# Substitutions in a minibinder against a HotDog ACOT-type protein

The target is a HotDog ACOT-type domain-containing protein from Alphaproteobacteria.

Target sequence: MTQPPSITTSELILPDQANHYGTLFGGHALRLLASAAFAAAYATTGGAVVMAAVERVDFASPVPVGSLLGLAAHVLEIRHSSMTITVTGTLGAEHVLTARFVMVAVDAEGRPRHIPSPSKKEA

Starting binder sequence: RRRIEFVVKFARLDDDGKYVPHPKLPKQIEKIAEEFIKAGDDDDAEEAADLAAALEEIAENQF

Predicted starting complex, target first:
């Protein structure tokens, strides 16, 4: 793979996901971001992953009910068994959400395993 | 609107080198929820509860 994998989805924001201001709850937004991160990690590793950490969650702009929220997960860095994934949420061209996740590839027993890299990062 | 910056460690390696749920995860979630309420414009407990529930669900669904 010569480029980091990415995952894109669209989510329609429904009334039961919104606070009393009519905008998406932060926790619901985090669930959507985390799902995209798991998808990108699975696409990268082809196997089981553990979300070891989440950091720097930014709720930059409100997401109203009825919005079509775009979610994009990008692998920023791959190490031996771990990867850093950024997920962004967009309304049209506007970035309204972002979070960074640390994901680890694991075997069936939960031990870190090597992430095979089809593209060489050497240059 | 509030910018939230926090770290949650969901998992750590045990003595056998296996990832297990982080033993301090419930305390981390409690602290984040408490600090979110203090930092909010109007002490929005509903937003803090929603965030804590999301963090708990993420942790539970992977173990």
């Amino acid at each position: 793979m010569t480029q980091p994998p990415s995952i894109t989805t669209s989510e329609l924001i429904l009334p039961d996901q919104a606070n009393h201001y009519g905008t998406l709850f932060g926790g619901h937004a985090l669930r959507l971001l985390a799902s995209a991160a798991f998808a990108a990690a699975y696409a990268t590793t082809g196997g089981a992953v553990v979300m070891a950490a989440v950091e720097r969650v930014d709720f930059a702009s409100p997401v109203p009910v009825g919005s079509l929220l775009g979610l994009a997960a990008h692998v920023l860095e791959i190490r031996h068994s771990s990867m850093t994934i950024t997920v962004t949420g967009t309304l049209g061209a506007e970035h309204v959400l972002t979070a960074r996740f640390v994901m680890v590839a694991v075997d069936a027993e939960g031990r870190p395993r090597h992430i095979p890299s089809p593209s060489k990062k050497e240059a | 609107r509030r910018r939230i910056e926090f770290v949650v460690k969901f998992a750590r390696l045990d003595d056998d080198g296996k990832y297990v749920p982080h033993p301090k995860l419930p305390k981390q979630i409690e602290k984040i929820a408490e600090e979110f309420i203090k930092a909010g414009d109007d002490d929005d407990a509903e937003e803090a509860a929603d965030l804590a529930a999301a963090l708990e669900e993420i942790a539970e669904n992977q173990f």

All structures and effects on binding described here are computed predictions, presumably reasonable but not measured.

## Round 1: A11G/L13F/I58T

In the binder's second strand, Ala11 grazes target residues Val50 to Ala52 and Leu13 rests on target Pro112, while Ile58 in the second helix meets target Leu30 and Ala34. With all three replaced, predicted binding is reduced. Phe13 adds contacts with target Val104 and Val106, but binder Tyr19 loses target Val104 and Pro112, and Thr58 loses both former partners. Either loss, or glycine's flexibility, could be responsible.

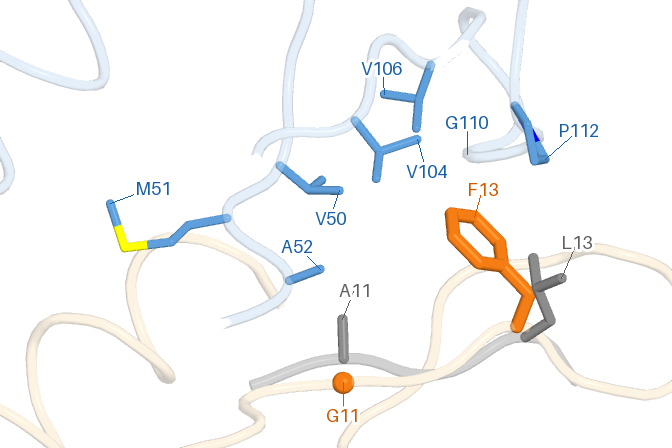
L13F and A11G near target Ala52, Val104 and Pro112, with old side chains gray, new ones orange and target residues blue. Only one of the repeated predictions is pictured each time, with dashes for its possible hydrogen bonds; the discussion ignores those that don't recur across predictions.

## Round 2: I58Y

Binder Ile58, seated against target Leu30 and Ala34, becomes tyrosine. The design is predicted to bind worse. The ring keeps Ala34 but trades Leu30 for target Phe38 and Met51, and binder Gln62 loses Phe38, suggesting that the extra bulk disturbs its surroundings.

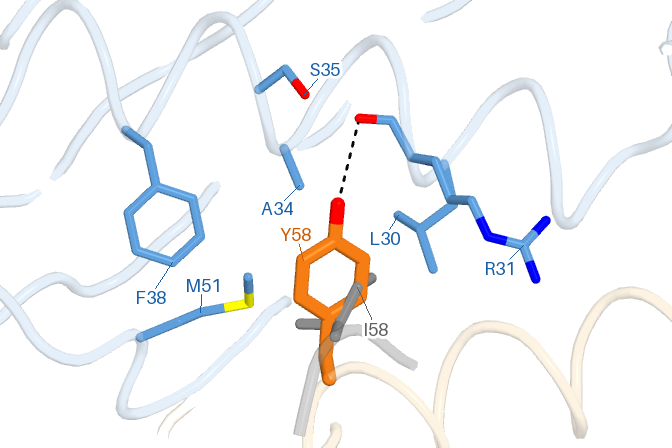
I58Y among target Leu30, Ala34, Phe38 and Met51.

## Round 3: F6E/V8Y/E47S

Binder Phe6 and Val8 pair with a target strand and cover its Val57 and Val54, while binder Glu47 hydrogen-bonds to target Asn19 and the Gly26 backbone. The combination is predicted to be damaging. Of these contacts, only the backbone bond from position 8 survives, so lost nonpolar packing and lost hydrogen bonds may both contribute.

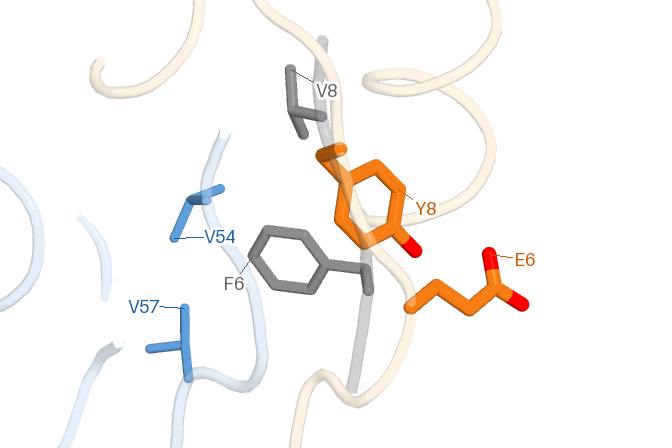
F6E and V8Y beside target Val54 and Val57.

## Round 4: V8I/K18R/E47L

Binder Val8 contacts target Val54, Lys18 in the third strand lies against target Glu109 and Arg111, and Glu47 engages target Asn19, Phe25 and Gly26. Predicted binding is reduced. Ile8 preserves valine's contacts, and Arg18 forms a salt bridge to Glu109 but approaches the positive Arg111. Leu47 cannot make glutamate's hydrogen bonds, a plausible cost.

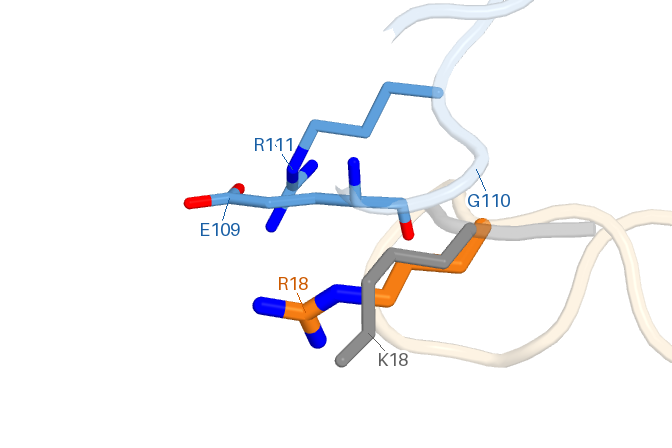
K18R near target Glu109 and Arg111.

## Round 5: R3S

Near the binder's N-terminus, Arg3 forms a salt bridge with target Asp58 while sitting close to target Arg56. Serine is predicted to be tolerated, and the baseline stays the same. It hydrogen-bonds to Asp58, and relief of charge repulsion may offset the missing bridge.

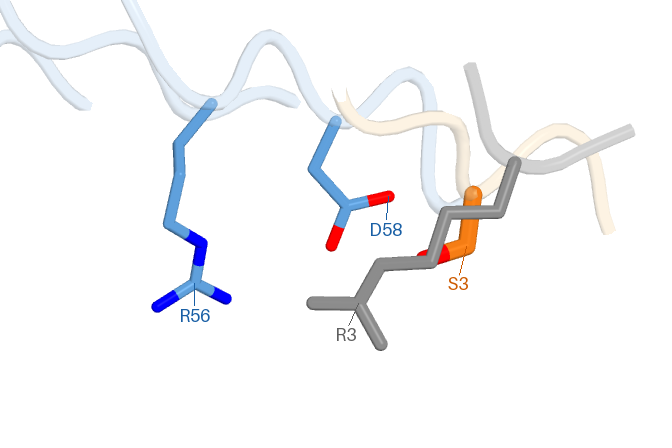
R3S beside target Arg56 and Asp58.

## Round 6: D50E

Asp50, in the binder's second helix, hydrogen-bonds to target Gly27 and His28, pairs with target Arg31 and touches target Phe25. Lengthening it leaves predicted binding unchanged. Glu50 retains only the Phe25 contact, so the contacts do not explain this tolerance.

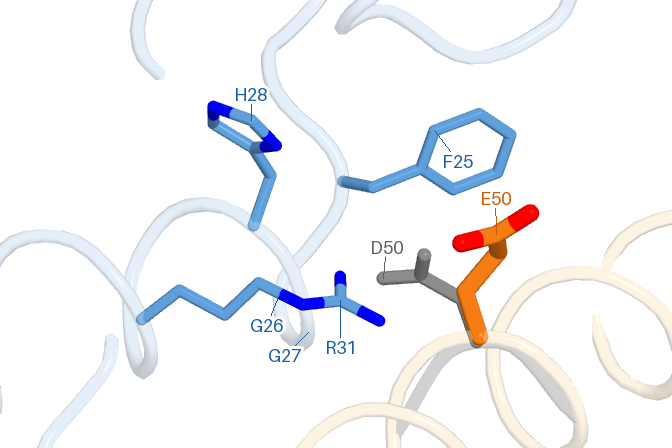
D50E near target Phe25, Gly27, His28 and Arg31.

## Round 7: R1W

Binder Arg1 only brushes target Phe59 and Ala60. Tryptophan here is predicted to be damaging. It settles against target Phe59, Ser61 and Pro62, while binder Asp50 and Gln62 lose contacts with target His28 and Phe38, respectively. These mixed changes offer no clear cause.

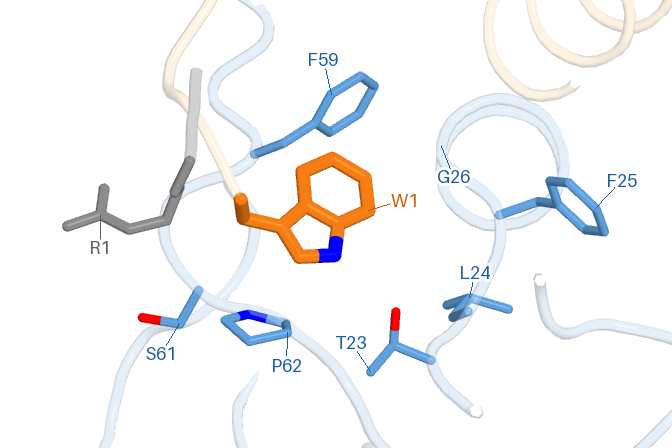
R1W near target Phe59, Ser61 and Pro62.

## Round 8: K9W/L13M/A53Y

Binder Lys9 skims target Ala52 and Ala53, Leu13 sits on target Pro112, and the binder's own Ala53 scarcely reaches target Arg31. Predicted binding is unchanged. Trp9 leans on target Ala53, Met13 keeps Pro112 and Tyr53 gains nothing, suggesting that both new rings stay peripheral.

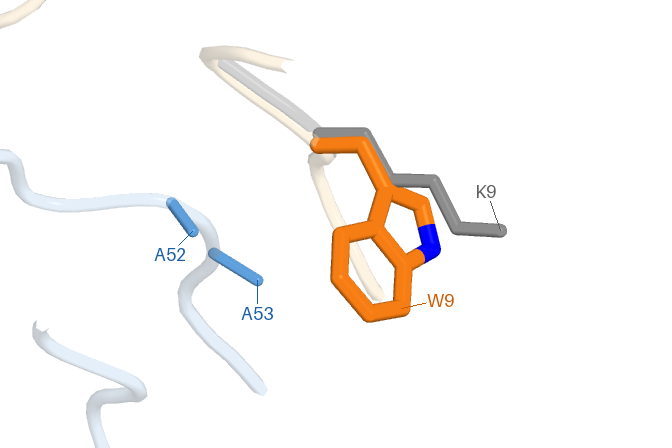
K9W beside target Ala52 and Ala53.

## Round 9: V8I/F10L/E47D

Binder Val8 and Phe10 line the target strand from Met51 to Val54, and Glu47 meets target Asn19, Phe25 and Gly26. The set is predicted to be tolerated but is not carried forward. Leu10 covers less of the strand, yet the backbone bonds persist and Asp47 reproduces glutamate's contacts, which probably limits the effect.

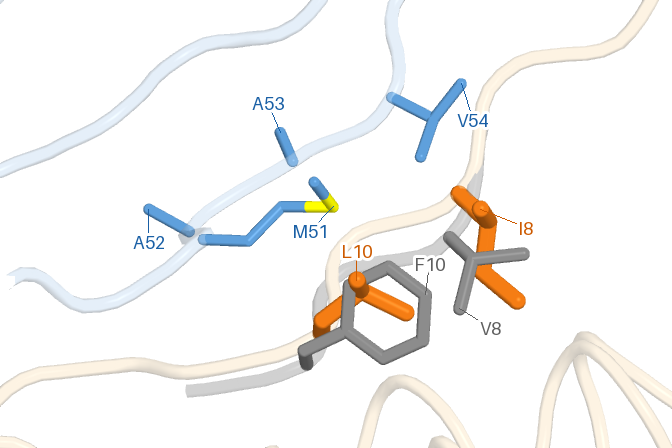
F10L and V8I along target Met51 to Val54.

## Round 10: R1D/F6Y/Q62R

Binder Arg1 grazes target Phe59 and Ala60, Phe6 covers target Val57, and Gln62 contacts target Phe38 and Met51. The design is predicted to bind about as well as the baseline. Asp1 stays marginal and Tyr6 behaves like phenylalanine. Arg62 makes no lasting contact, so the glutamine may be dispensable.

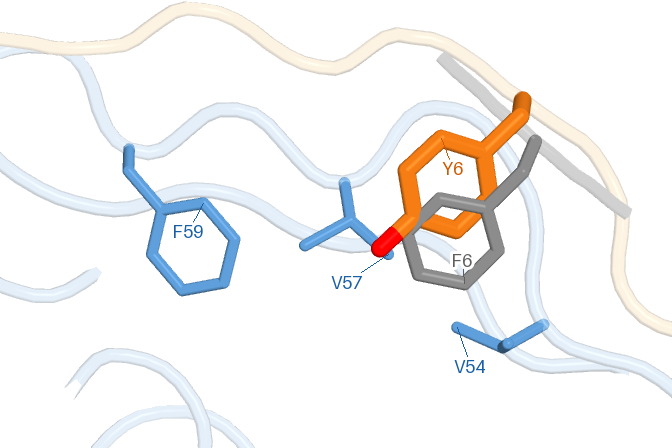
F6Y near target Val54, Val57 and Phe59.

## Round 11: V7S

Val7, just beyond the binder's first strand, has only faint contact with target Val54 and Glu55. With serine, predicted binding is improved, and this design becomes the baseline. Ser7 hydrogen-bonds to the target Arg56 backbone, and binder Phe6 gains a backbone bond to target Val57 and packing against target Phe59. A small hydroxyl side chain can satisfy an exposed strand edge, and here it appears to tighten the neighboring pairing.

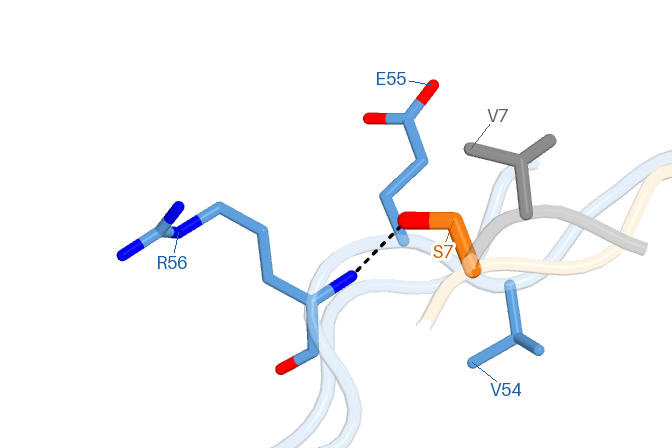
V7S beside target Val54, Glu55 and Arg56.

## Round 12: E46A

Glu46, in the binder's second helix, lies against target Phe25. Trimming it to alanine leaves predicted binding unchanged. Ala46 hardly reaches the ring, implying that this contact contributes little.

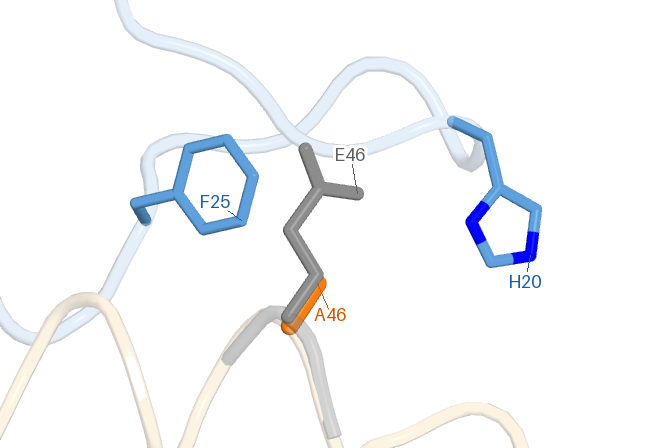
E46A near target His20 and Phe25.

## Round 13: R3A/S7V/K18H

Binder Arg3 pairs with target Asp58, Ser7 bonds to the target Arg56 backbone, and Lys18 touches target Arg111. The variant is predicted to bind worse. His18 spreads over target Glu109 to Arg111, but the salt bridge and serine's hydrogen bond vanish. Undoing V7S probably contributes, although it is not isolated here.

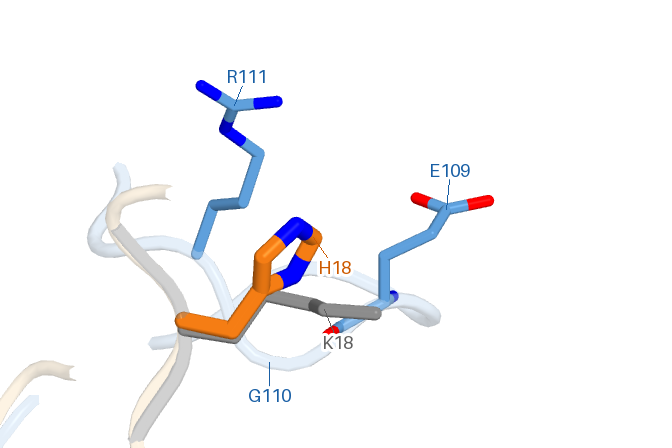
K18H beside target Glu109, Gly110 and Arg111.

## Round 14: F6I/S7Y/E46V

Binder Phe6 and Ser7 hold the target strand at Arg56, Val57 and Phe59, and Glu46 touches target Phe25. Together, the substitutions reduce predicted binding. Val46 keeps its contact, but Ile6 and Tyr7 each lose a hydrogen bond to the target backbone, which points to looser strand pairing.

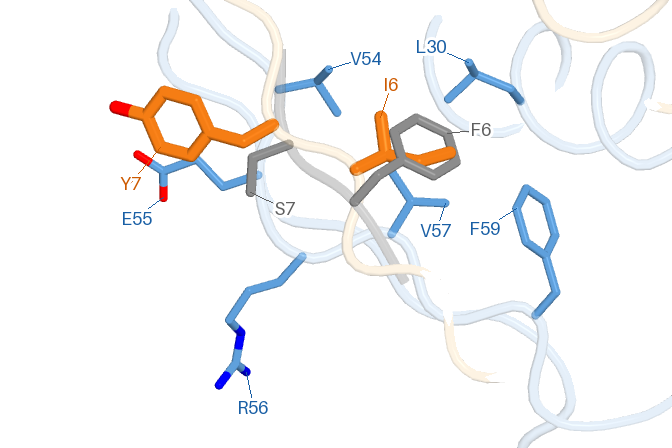
F6I and S7Y along target Glu55, Arg56, Val57 and Phe59.

## Round 15: R3G/Y19F/A54W

Binder Arg3 bridges to target Asp58, Tyr19 nestles among target Val50, Val104 and Pro112, and Ala54 faces target Gly27 and Arg31. This set is predicted to be damaging. Phe19 keeps tyrosine's contacts, but Gly3 loses its bridge. Trp54 extends to target His28, and binder Asp50 loses its bridge to Arg31, possibly through crowding.

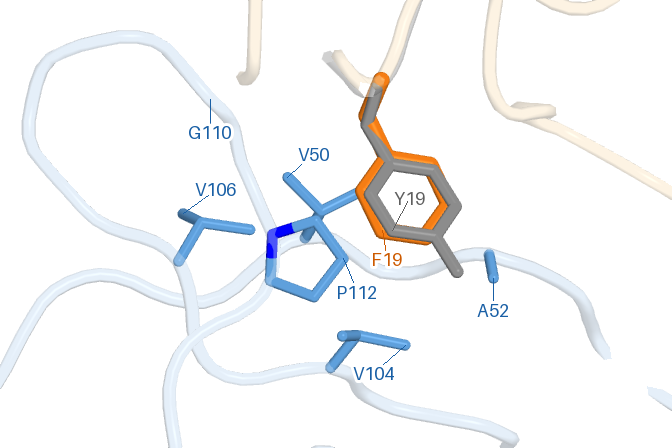
Y19F among target Val50, Val104, Val106 and Pro112.

## Round 16: E5R/F36W/E47D

Binder Glu5 pairs with target Arg56 but lies near the negative target Asp58. Phe36, in the binder's first helix, touches target Phe59, and Glu47 bonds to target Asn19 and Gly26. The combination is predicted to be advantageous, and all three substitutions enter the baseline. Arg5 forms a salt bridge with Asp58, Trp36 spans Phe59 and Gly26, and Asp47 keeps both hydrogen bonds. Better charge matching and broader packing are plausible reasons, but no substitution can be credited alone.

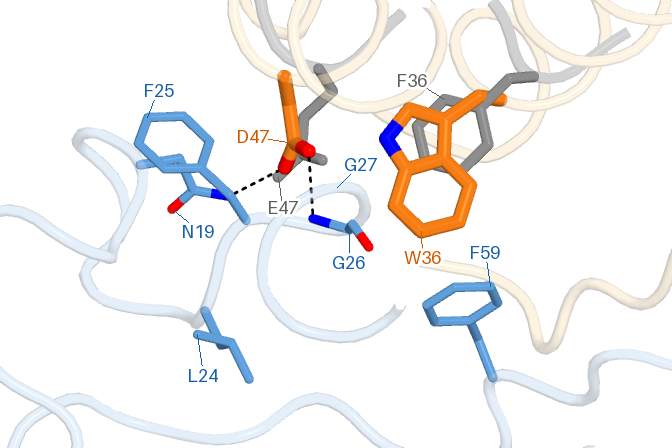
E47D and F36W near target Asn19, Phe25, Gly26 and Phe59.

## Round 17: I58L

Binder Ile58, still against target Leu30 and Ala34, is exchanged for its isomer. Predicted binding is reduced. Leu58 touches the same two residues, so the contacts give no explanation, though side-chain branching may matter.

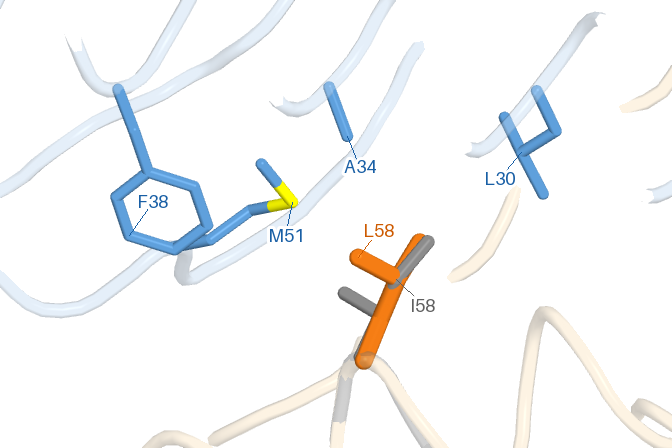
I58L beside target Leu30 and Ala34.

## Round 18: I4F/V8I/F10L

Binder Ile4, Val8 and Phe10 make backbone bonds to target Phe59, Val54 and Ala52, respectively. Predicted binding is unchanged, and the baseline stands. Phe4 adds packing against Phe59 and Leu10 covers less of the strand. All three bonds remain, suggesting that pairing matters more here than the exact nonpolar side chain.

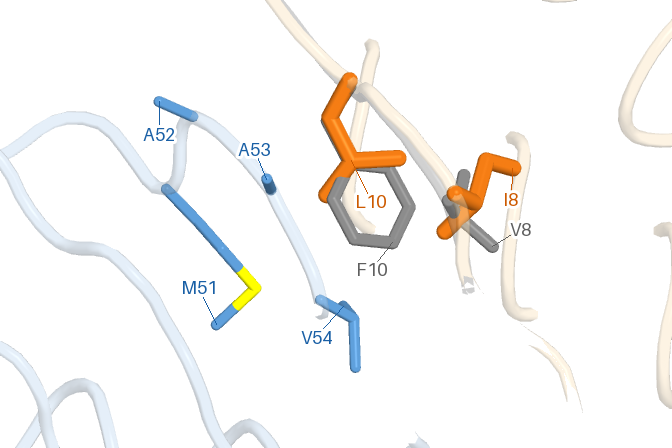
F10L and V8I beside target Met51, Ala52, Ala53 and Val54.

## The final design: E5R/V7S/F36W/E47D

The design from round 16 is the best overall. It is predicted to bind better than the start, with a confidently modelled interface.

Final binder sequence: RRRIRFSVKFARLDDDGKYVPHPKLPKQIEKIAEEWIKAGDDDDAEDAADLAAALEEIAENQF

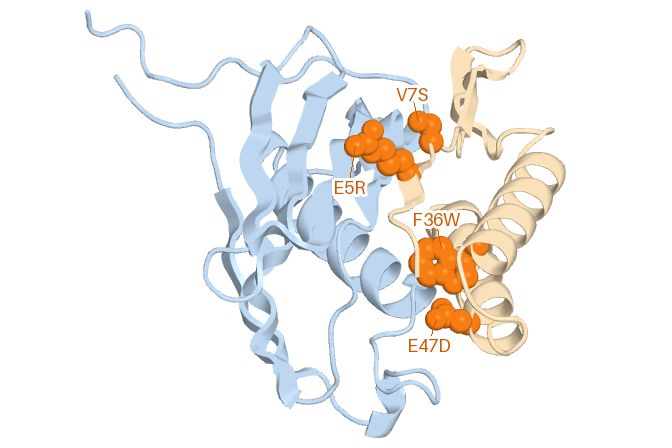
The final complex, with the target pale blue, the binder pale orange and side chains that differ from the start as orange spheres.

The predictions favor a binder whose residues 4 to 11 pair with the target strand from Ala52 to Phe59. This stretch suits an aromatic residue at position 6, nonpolar residues at 8 and 10, and serine at 7, which in the final model bonds to the backbone of target Glu55. Arginine at 5 complements target Asp58 and tryptophan at 36 covers target Gly26 and Phe59, though their benefit appears only jointly, alongside E47D.

On the binder's second helix, the predictions favor either acidic residue at 47, facing target Asn19 and Gly26, and isoleucine at 58, against target Leu30 and Ala34. Position 50 accepts either acid. Elsewhere, binder Tyr19 supplies a ring for the nonpolar patch of target Val50, Val104 and Pro112.

In the binder, the predictions argue against tyrosine or leucine at 58 and tryptophan at 1. Less certainly, because the evidence comes from combined substitutions, they also disfavor removing the carboxylate at 47, losing the ring at 6, or placing bulky residues at 7 or 54.